The target was a NUDIX hydrolase from Thermomonosporaceae, with this sequence: MKIPFGVPRHARGRYGSLVARIWRRLGGRAQWRLARLRHQTFLVYAGGIVRDEKGRILLLRHRMWPAYRAWGLPGGYVNAGERLEDGVTREVREETSLEVSVTGPPLRLDSGFQHRIEAYFEALLVGGRLEIDAAEILEARWCALDALPDEMSPRLRTVIRALDLATG

The starting minibinder had this sequence: SFPEELARAYNGKGLRIGPEYYMFLFERPSREAAEKFAKEMREYLEKLAKDPKSPVKDYEVYAVNHEDNGRESWVALVIIQLR

Computed backbone of the complex, before any changes:
Amino acid sequence: MKIPFGVPRHARGRYGSLVARIWRRLGGRAQWRLARLRHQTFLVYAGGIVRDEKGRILLLRHRMWPAYRAWGLPGGYVNAGERLEDGVTREVREETSLEVSVTGPPLRLDSGFQHRIEAYFEALLVGGRLEIDAAEILEARWCALDALPDEMSPRLRTVIRALDLATG
Amino acid sequence: SFPEELARAYNGKGLRIGPEYYMFLFERPSREAAEKFAKEMREYLEKLAKDPKSPVKDYEVYAVNHEDNGRESWVALVIIQLR
């Protein structure tokens, strides 16, 4: 069903019907706070698929993850007030000292996890020298798409392979 | 409640992700439909963000492939920051 954006006669007034409904329902922050007592707050995780000149991707072996799936993408939880792409660039910098630029919209969104939404972005390496944050990261590796570590979750392998199909 | 009603009205999931931050997922029947909806929503939210009387301070809108417990779909991901 098409969203009622296509009924714009109300747009000649200050707001259309969709605009008016969203505005009133978003109300003041008090309405949202009172209504949310039955809802849990979700965490937003943002991960970056960082590529080098050879098309390899950056993977990190995480100190605190189970050994059988310790390898994953750089990333982390997005702070309040932070855009998703800025969360990616900040986390990559914190974990690896690399400077990256997010190059487009998220490639994938996963929401099957309890109270967590995961967004994955492609990012271009634009500077910095790889220096891992040893408090959290055991090892960093530039991996060819056909030579990913075995100790990686199947879900993350699917995300990475979807990128390969889209580019290739 | 208001977040639940909004989500229900548009077949979306309204999620609170912070004190002034709300995320909505609007499933669309295709990538093209999600991209069209995202474009229209972005234009609409831009007008609200420019209106100082509106509650919308800022926003992010994307069309994105979404996986939820093995089911894939296309959604418009909408994040709204309130003033």

Every structure and outcome described here was predicted by computation, and none was measured in an experiment.

We begin with Asn65→Asp + Leu82→Ile. In the binder's third strand, Asn65 hydrogen-bonded to target Arg108 and paired its backbone with target Leu109, while Leu82, in the fourth strand, had no steady partner. This candidate ranked far lower than its parent, the starting design. It could not be placed reliably on the target, so no contacts were available to explain the drop.

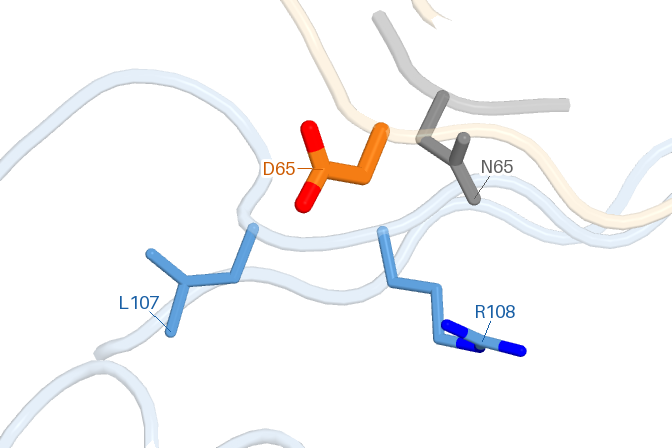
Asn65→Asp, with the old side chain in gray, the new one in orange, and target Leu107 and Arg108 in blue. In every panel, a dashed line is a polar contact in that particular model; some don't hold up in repeat predictions, and the text doesn't count them.

Next came Leu25→Thr + Tyr62→Phe. Leu25, in the binder's second strand, rested on target Leu109, and Tyr62, in the third, lay against target Pro105 and Pro106. The pair was predicted to be severely damaging, again with no dependable binding arrangement. Either a smaller, more polar residue at 25 or the missing hydroxyl at 62 could have been responsible.

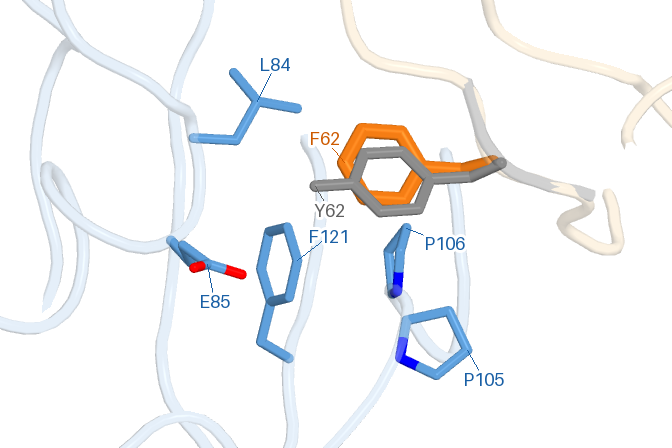
Tyr62→Phe, overlaid on the parent's pose, with target Glu85, Pro105 and Pro106.

In Leu15→Ala + His66→Arg, the first-strand leucine had touched target Phe42 and Ile117. The third-strand histidine had touched target Leu109 and Ser111, hydrogen-bonding to the serine. These changes were expected to reduce affinity. Ala15 reached only Phe42, and Arg66 kept the hydrogen bond but stopped packing against Ser111. As the binder shifted, its Met23 and Leu25 left target Val44 and Leu109, so thinner hydrophobic packing was a plausible cause.

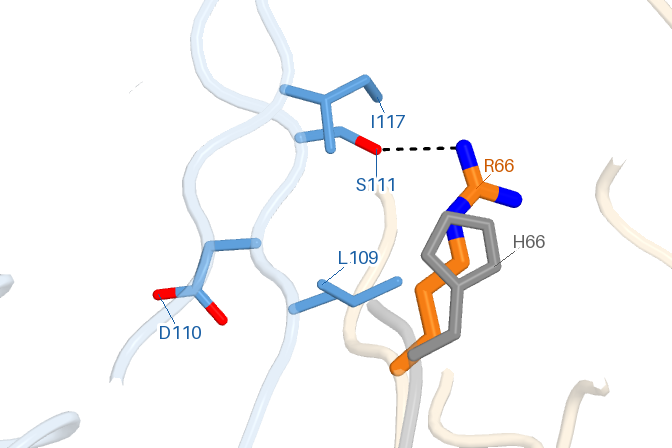
His66→Arg with target Leu109, Asp110, Ser111 and Ile117.

Tyr21→Arg replaced a second-strand ring that sat against target Ala80 and Gly81 and hydrogen-bonded to the glycine's backbone. The candidate ranked far higher and became the parent. Arg21 bonded to the backbone of target Glu82, and in the adjusted pose binder Glu20 formed a salt bridge with target Arg36 while binder Pro55 met target Arg29. A long, flexible hydrogen-bond donor probably suited the exposed backbone of this target loop.

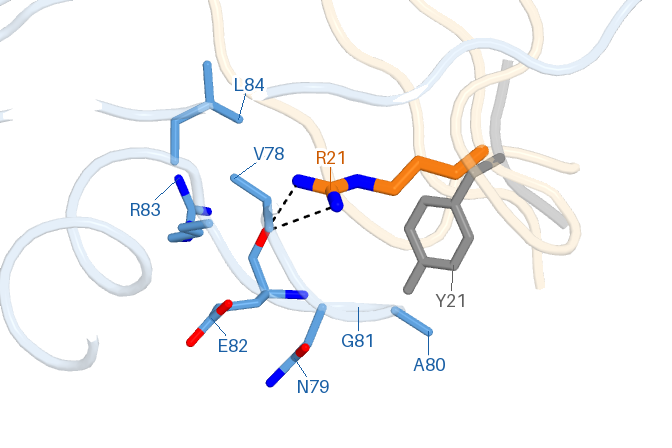
Tyr21→Arg with target Ala80, Gly81, Glu82 and Arg83.

Now consider Ile17→Leu + Tyr62→Ile. Ile17, in the binder's first strand, touched target Val44, and Tyr62 covered target Pro105 and Pro106. The combination was predicted to be strongly deleterious. No trustworthy pose emerged, and this candidate alone could not tell us which change mattered.

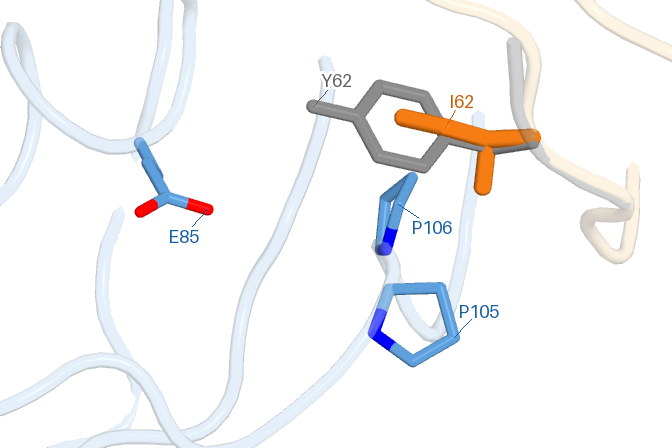
Tyr62→Ile, overlaid on the parent's pose, with target Glu85, Pro105 and Pro106.

Ile17→Leu then came alone, altering just the side chain on target Val44. It ranked lower than the parent. Leu17 kept Val44 and also reached target Phe42, but the binder moved, parting its Met23 from Val44 and its Glu20 from target Arg36. Since the two isomers are similarly hydrophobic, the likely issue was shape, with isoleucine's branch near the backbone fitting better.

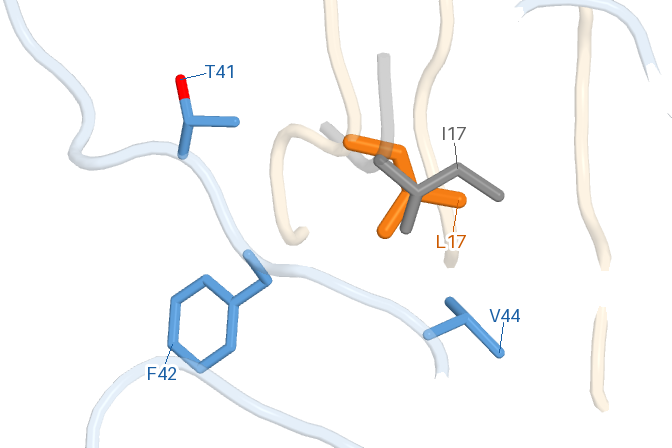
Ile17→Leu with target Thr41, Phe42 and Val44.

One position away was Arg16→Lys. The binder's arginine hydrogen-bonded to target Thr41, paired backbones with target Phe42, and lay against the like-charged target Arg36. The change was predicted to be neutral, and the parent stayed. Lys16 lost the Thr41 bond but kept the backbone pairing and the Arg36 contact, which apparently sufficed in this parent.

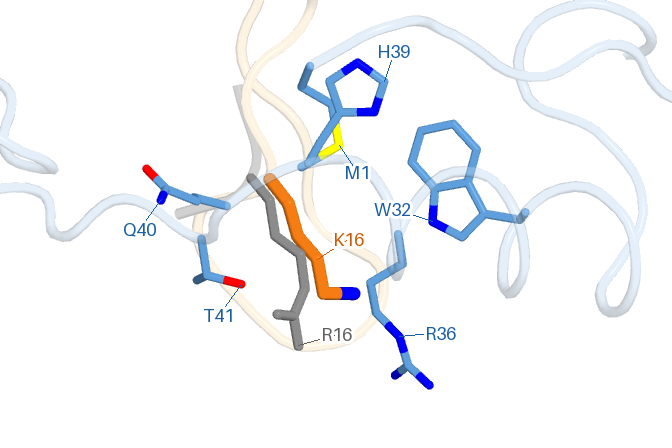
Arg16→Lys with target Trp32, Arg36 and Thr41.

Ile17→Phe + Asn65→Glu changed both the residue on target Val44 and the one bonded to target Arg108 and Leu109. Affinity was expected to fall sharply. Phe17 touched target Phe42 and Val44, while Glu65 kept its backbone pairing but made no bond to Arg108, despite their opposite charges. Binder Leu15 and Leu25 also came away from target Ile117 and Leu109. The bulky ring may have disturbed that packing, although its effect could not be separated from the glutamate's.

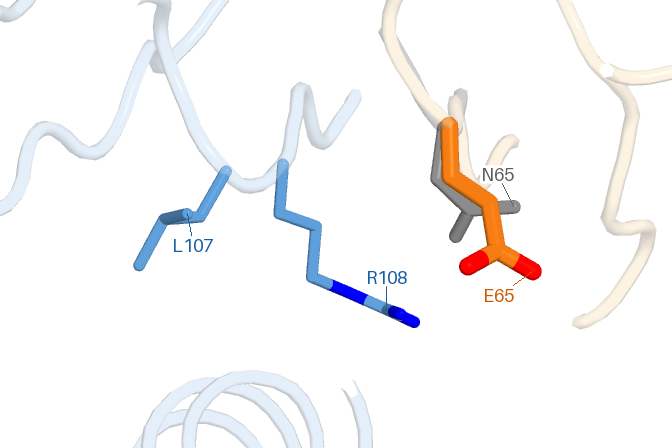
Asn65→Glu, the parent overlaid on the new pose, with target Leu107 and Arg108.

Tyr62→Ile, by itself, exchanged the ring over target Pro105 and Pro106 for a branched side chain. This candidate ranked far lower. Ile62 still touched both prolines, but the shifted pose brought binder Glu60 near the like-charged target Glu85. Aromatic faces stack well on proline, so poorer packing and some repulsion were reasonable suspects.

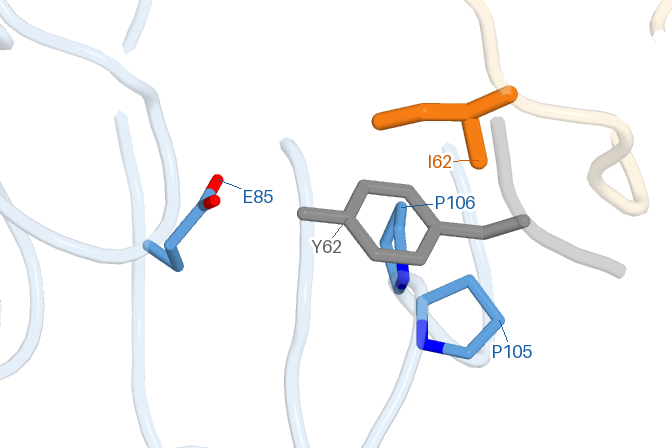
Tyr62→Ile with target Glu85, Pro105 and Pro106.

Arg28→Lys + Leu48→Gln involved a binder loop and the second helix, at positions with no consistent target contact. The pair was predicted to be beneficial, and both changes joined Arg21 in the parent. Neither new residue engaged the target steadily. The pose shifted, with binder Glu4 gaining a salt bridge to target Arg38 and binder Pro55 leaving target Arg29. The benefit was presumably indirect and could not be assigned to either change.

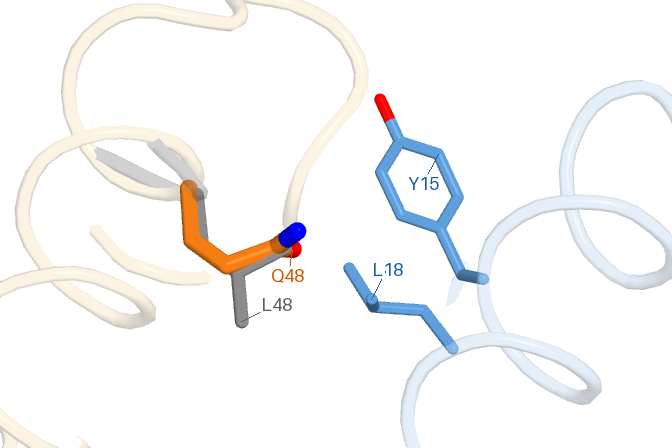
Leu48→Gln, the parent overlaid on the new pose, with target Tyr15 and Leu18.

That brings us to Lys28→Val + Glu60→Tyr. Lys28 had no regular partner, while Glu60, in the binder's third strand, lay along target Arg83 and hydrogen-bonded to the backbone of target Leu84. The candidate was predicted to be highly damaging. Val28 remained unengaged, and Tyr60 touched Arg83 without the backbone bond. Salt bridges from binder Asp58 to target Arg83 and from binder Glu4 to target Arg38 also vanished, suggesting that the ring may have upset a polar network.

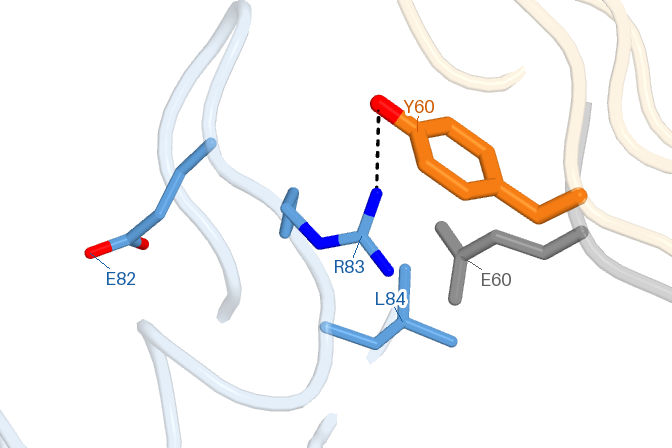
Glu60→Tyr with target Glu82, Arg83 and Leu84.

Arg16→Asn shortened and neutralized the binder residue that bonded to target Thr41 and paired with target Phe42. It ranked lower. Asn16 retained only the backbone pairing, and elsewhere binder Glu4 lost target Arg38 and binder Asn65 lost a contact with target Leu165. Asparagine may have lacked the reach to engage Thr41.

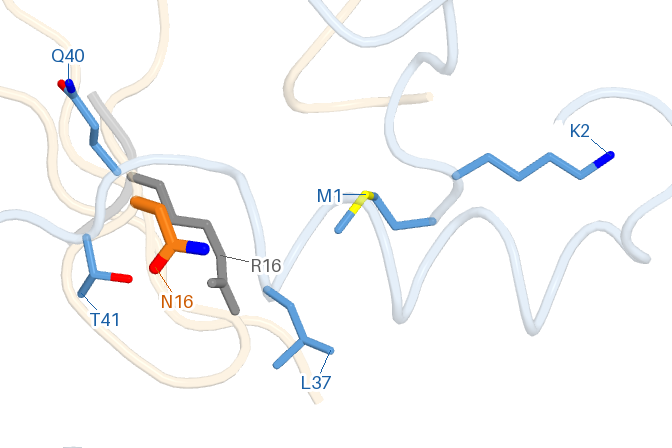
Arg16→Asn with target Leu37, Gln40 and Thr41.

Arg16→Lys then returned on the current parent, where the arginine's partners were target Thr41 and Phe42. This time it was expected to reduce affinity. The losses matched those with asparagine, so positive charge alone seemed insufficient. Lysine had also given up Thr41 when it was tolerated earlier, which suggested that the cost depended on the surrounding pose, perhaps on the binder's Glu4 salt bridge.

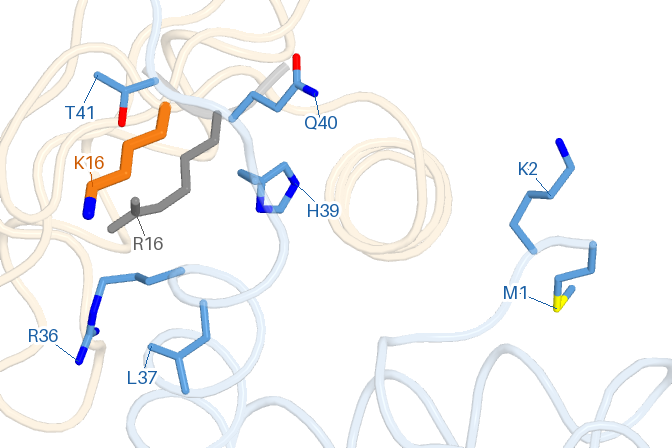
Arg16→Lys with target Arg36, His39, Gln40 and Thr41.

In Gly14→Leu + Glu67→Val, the first-strand glycine had only grazed target Leu37. Glu67, in the binder's third strand, had paired backbones with target Leu109 and Ser111 and formed a salt bridge with target Arg108, close to the like-charged target Asp110. The pair was predicted to be advantageous and was carried into the parent. Leu14 found no lasting contact. Val67 kept the backbone pairing and packed against Arg108, which lost its polar links to binder positions 65, 67 and 72. Relief of repulsion from Asp110 may have helped, as may better strand-forming residues at both positions, but neither change was tested alone.

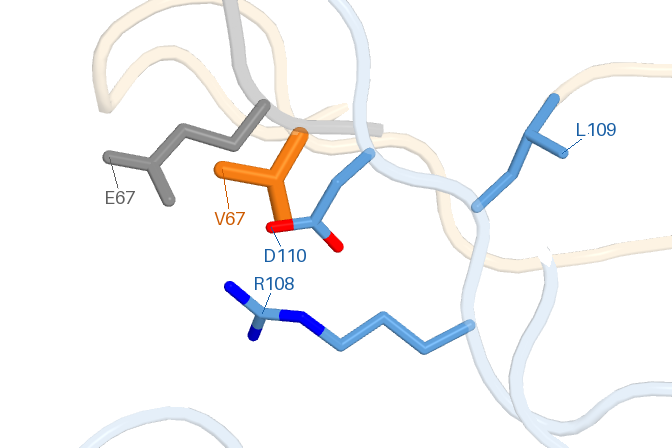
Glu67→Val with target Arg108, Leu109 and Asp110.

Asn65→Pro altered a binder residue whose only remaining contact was backbone pairing with target Leu109. Proline was predicted to be tolerated, with no gain to displace the parent. The pairing survived, presumably through the carbonyl, since proline has no backbone amide hydrogen. The asparagine side chain seemed dispensable in this setting.

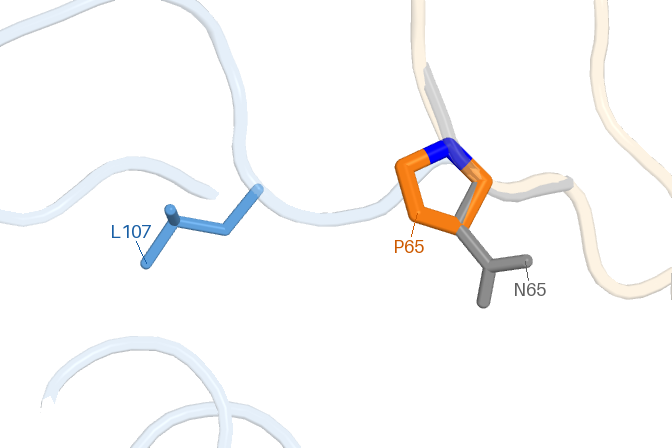
Asn65→Pro, the parent overlaid on the new pose, with target Leu107.

With Val67→Asn, the outgoing valine had leaned on target Arg108 and paired with target Leu109 and Ser111. The candidate ranked about level, and the parent was kept. Asn67 preserved all of these contacts, and some appeared elsewhere, including a hydrogen bond from binder Asp68 to target Ser111. The similar showing of a polar and a nonpolar residue, both uncharged, suggested that backbone pairing mattered more here than hydrophobicity.

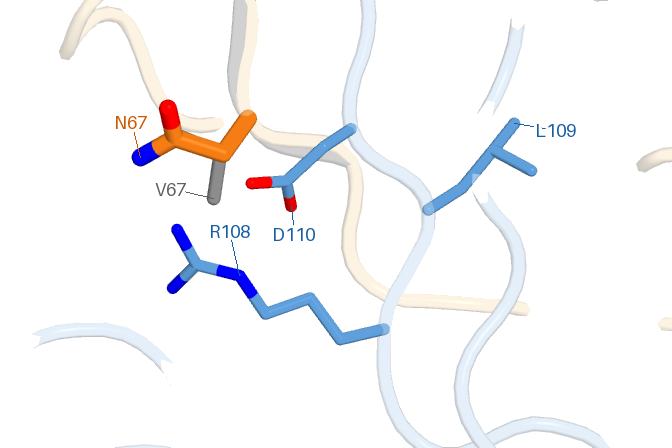
Val67→Asn, the parent overlaid on the new pose, with target Arg108, Leu109 and Asp110.

Glu60→Trp + Val64→Met enlarged two third-strand residues. The glutamate had engaged target Arg83 and Leu84, and the valine had nestled among target Pro106, Arg108 and Leu109. Together the changes were predicted to be deleterious. Met64 kept valine's partners, while Trp60 touched Arg83 but lost the Leu84 bond, and binder Asp58 and Tyr59 lost their bonds to Arg83. The resemblance to Tyr60 pointed toward position 60, without clearing the methionine.

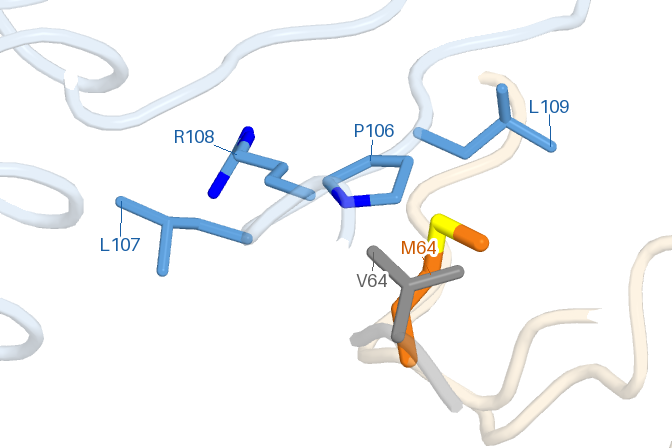
Val64→Met with target Pro106, Leu107, Arg108 and Leu109.

Leu15→Ile + Val64→Tyr changed the leucine on target Phe42 and Ile117, along with the valine on target Pro106, Arg108 and Leu109. This candidate ranked far lower. Ile15 held the same partners, but Tyr64 traded Arg108 for target Pro105, and binder Asn65 and His66 lost their backbone pairing and packing, respectively, with target Leu109. The large ring may have wedged the strands apart, though the change at 15 could also have contributed.

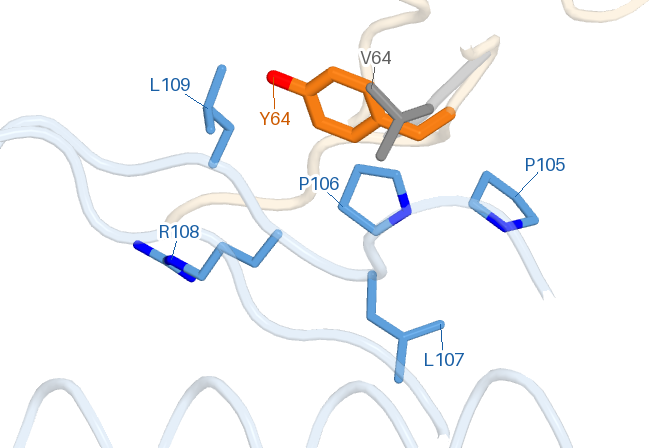
Val64→Tyr, the parent overlaid on the new pose, with target Pro105, Pro106, Arg108 and Leu109.

The best design of the series therefore carried Gly14→Leu + Tyr21→Arg + Arg28→Lys + Leu48→Gln + Glu67→Val. It ranked far higher than the start, and its interface was predicted with confidence.

Its sequence was: SFPEELARAYNGKLLRIGPERYMFLFEKPSREAAEKFAKEMREYLEKQAKDPKSPVKDYEVYAVNHVDNGRESWVALVIIQLR

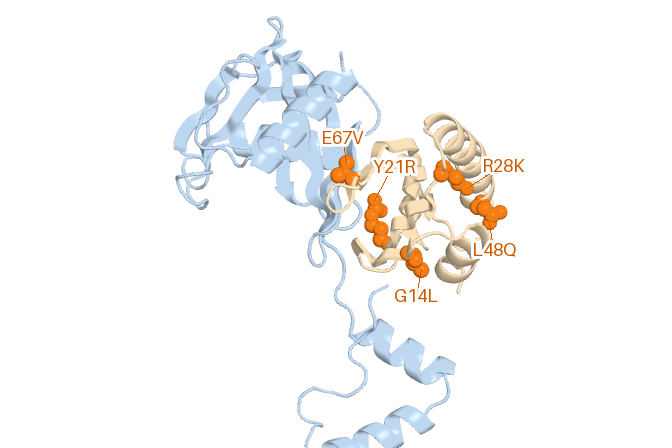
The whole final complex, with the target in pale blue, the binder in pale orange, and side chains that differ from the start as orange spheres.

So what did this target want from a binder? The predictions favored a strand paired with the backbone of target Leu109 and Ser111 through binder positions 65 and 67, with His66 packed alongside. Uncharged residues served well there: asparagine or proline at 65, and valine or asparagine at 67. Along the same strand, the favored design had a compact valine at 64, a tyrosine at 62 over target Pro105 and Pro106, and acidic residues at 58 and 60 by target Arg83 and Leu84.

Elsewhere, the predictions favored arginine at binder position 21, reaching the backbone of target Glu82, which was the clearest gain from a single change. Arginine was also the safest choice at 16, beside target Thr41. Binder Leu15, Ile17, Met23 and Leu25 supplied closely fitted hydrophobic packing against target Phe42, Val44, Ile117 and Leu109.

The predictions argued against leucine at 17, isoleucine at 62 and asparagine at 16. With less certainty, because these came only in paired changes, they also disfavored aromatic rings at 17 or 60, extra bulk at 64, acidic residues at 65, and smaller side chains at 15 or 25.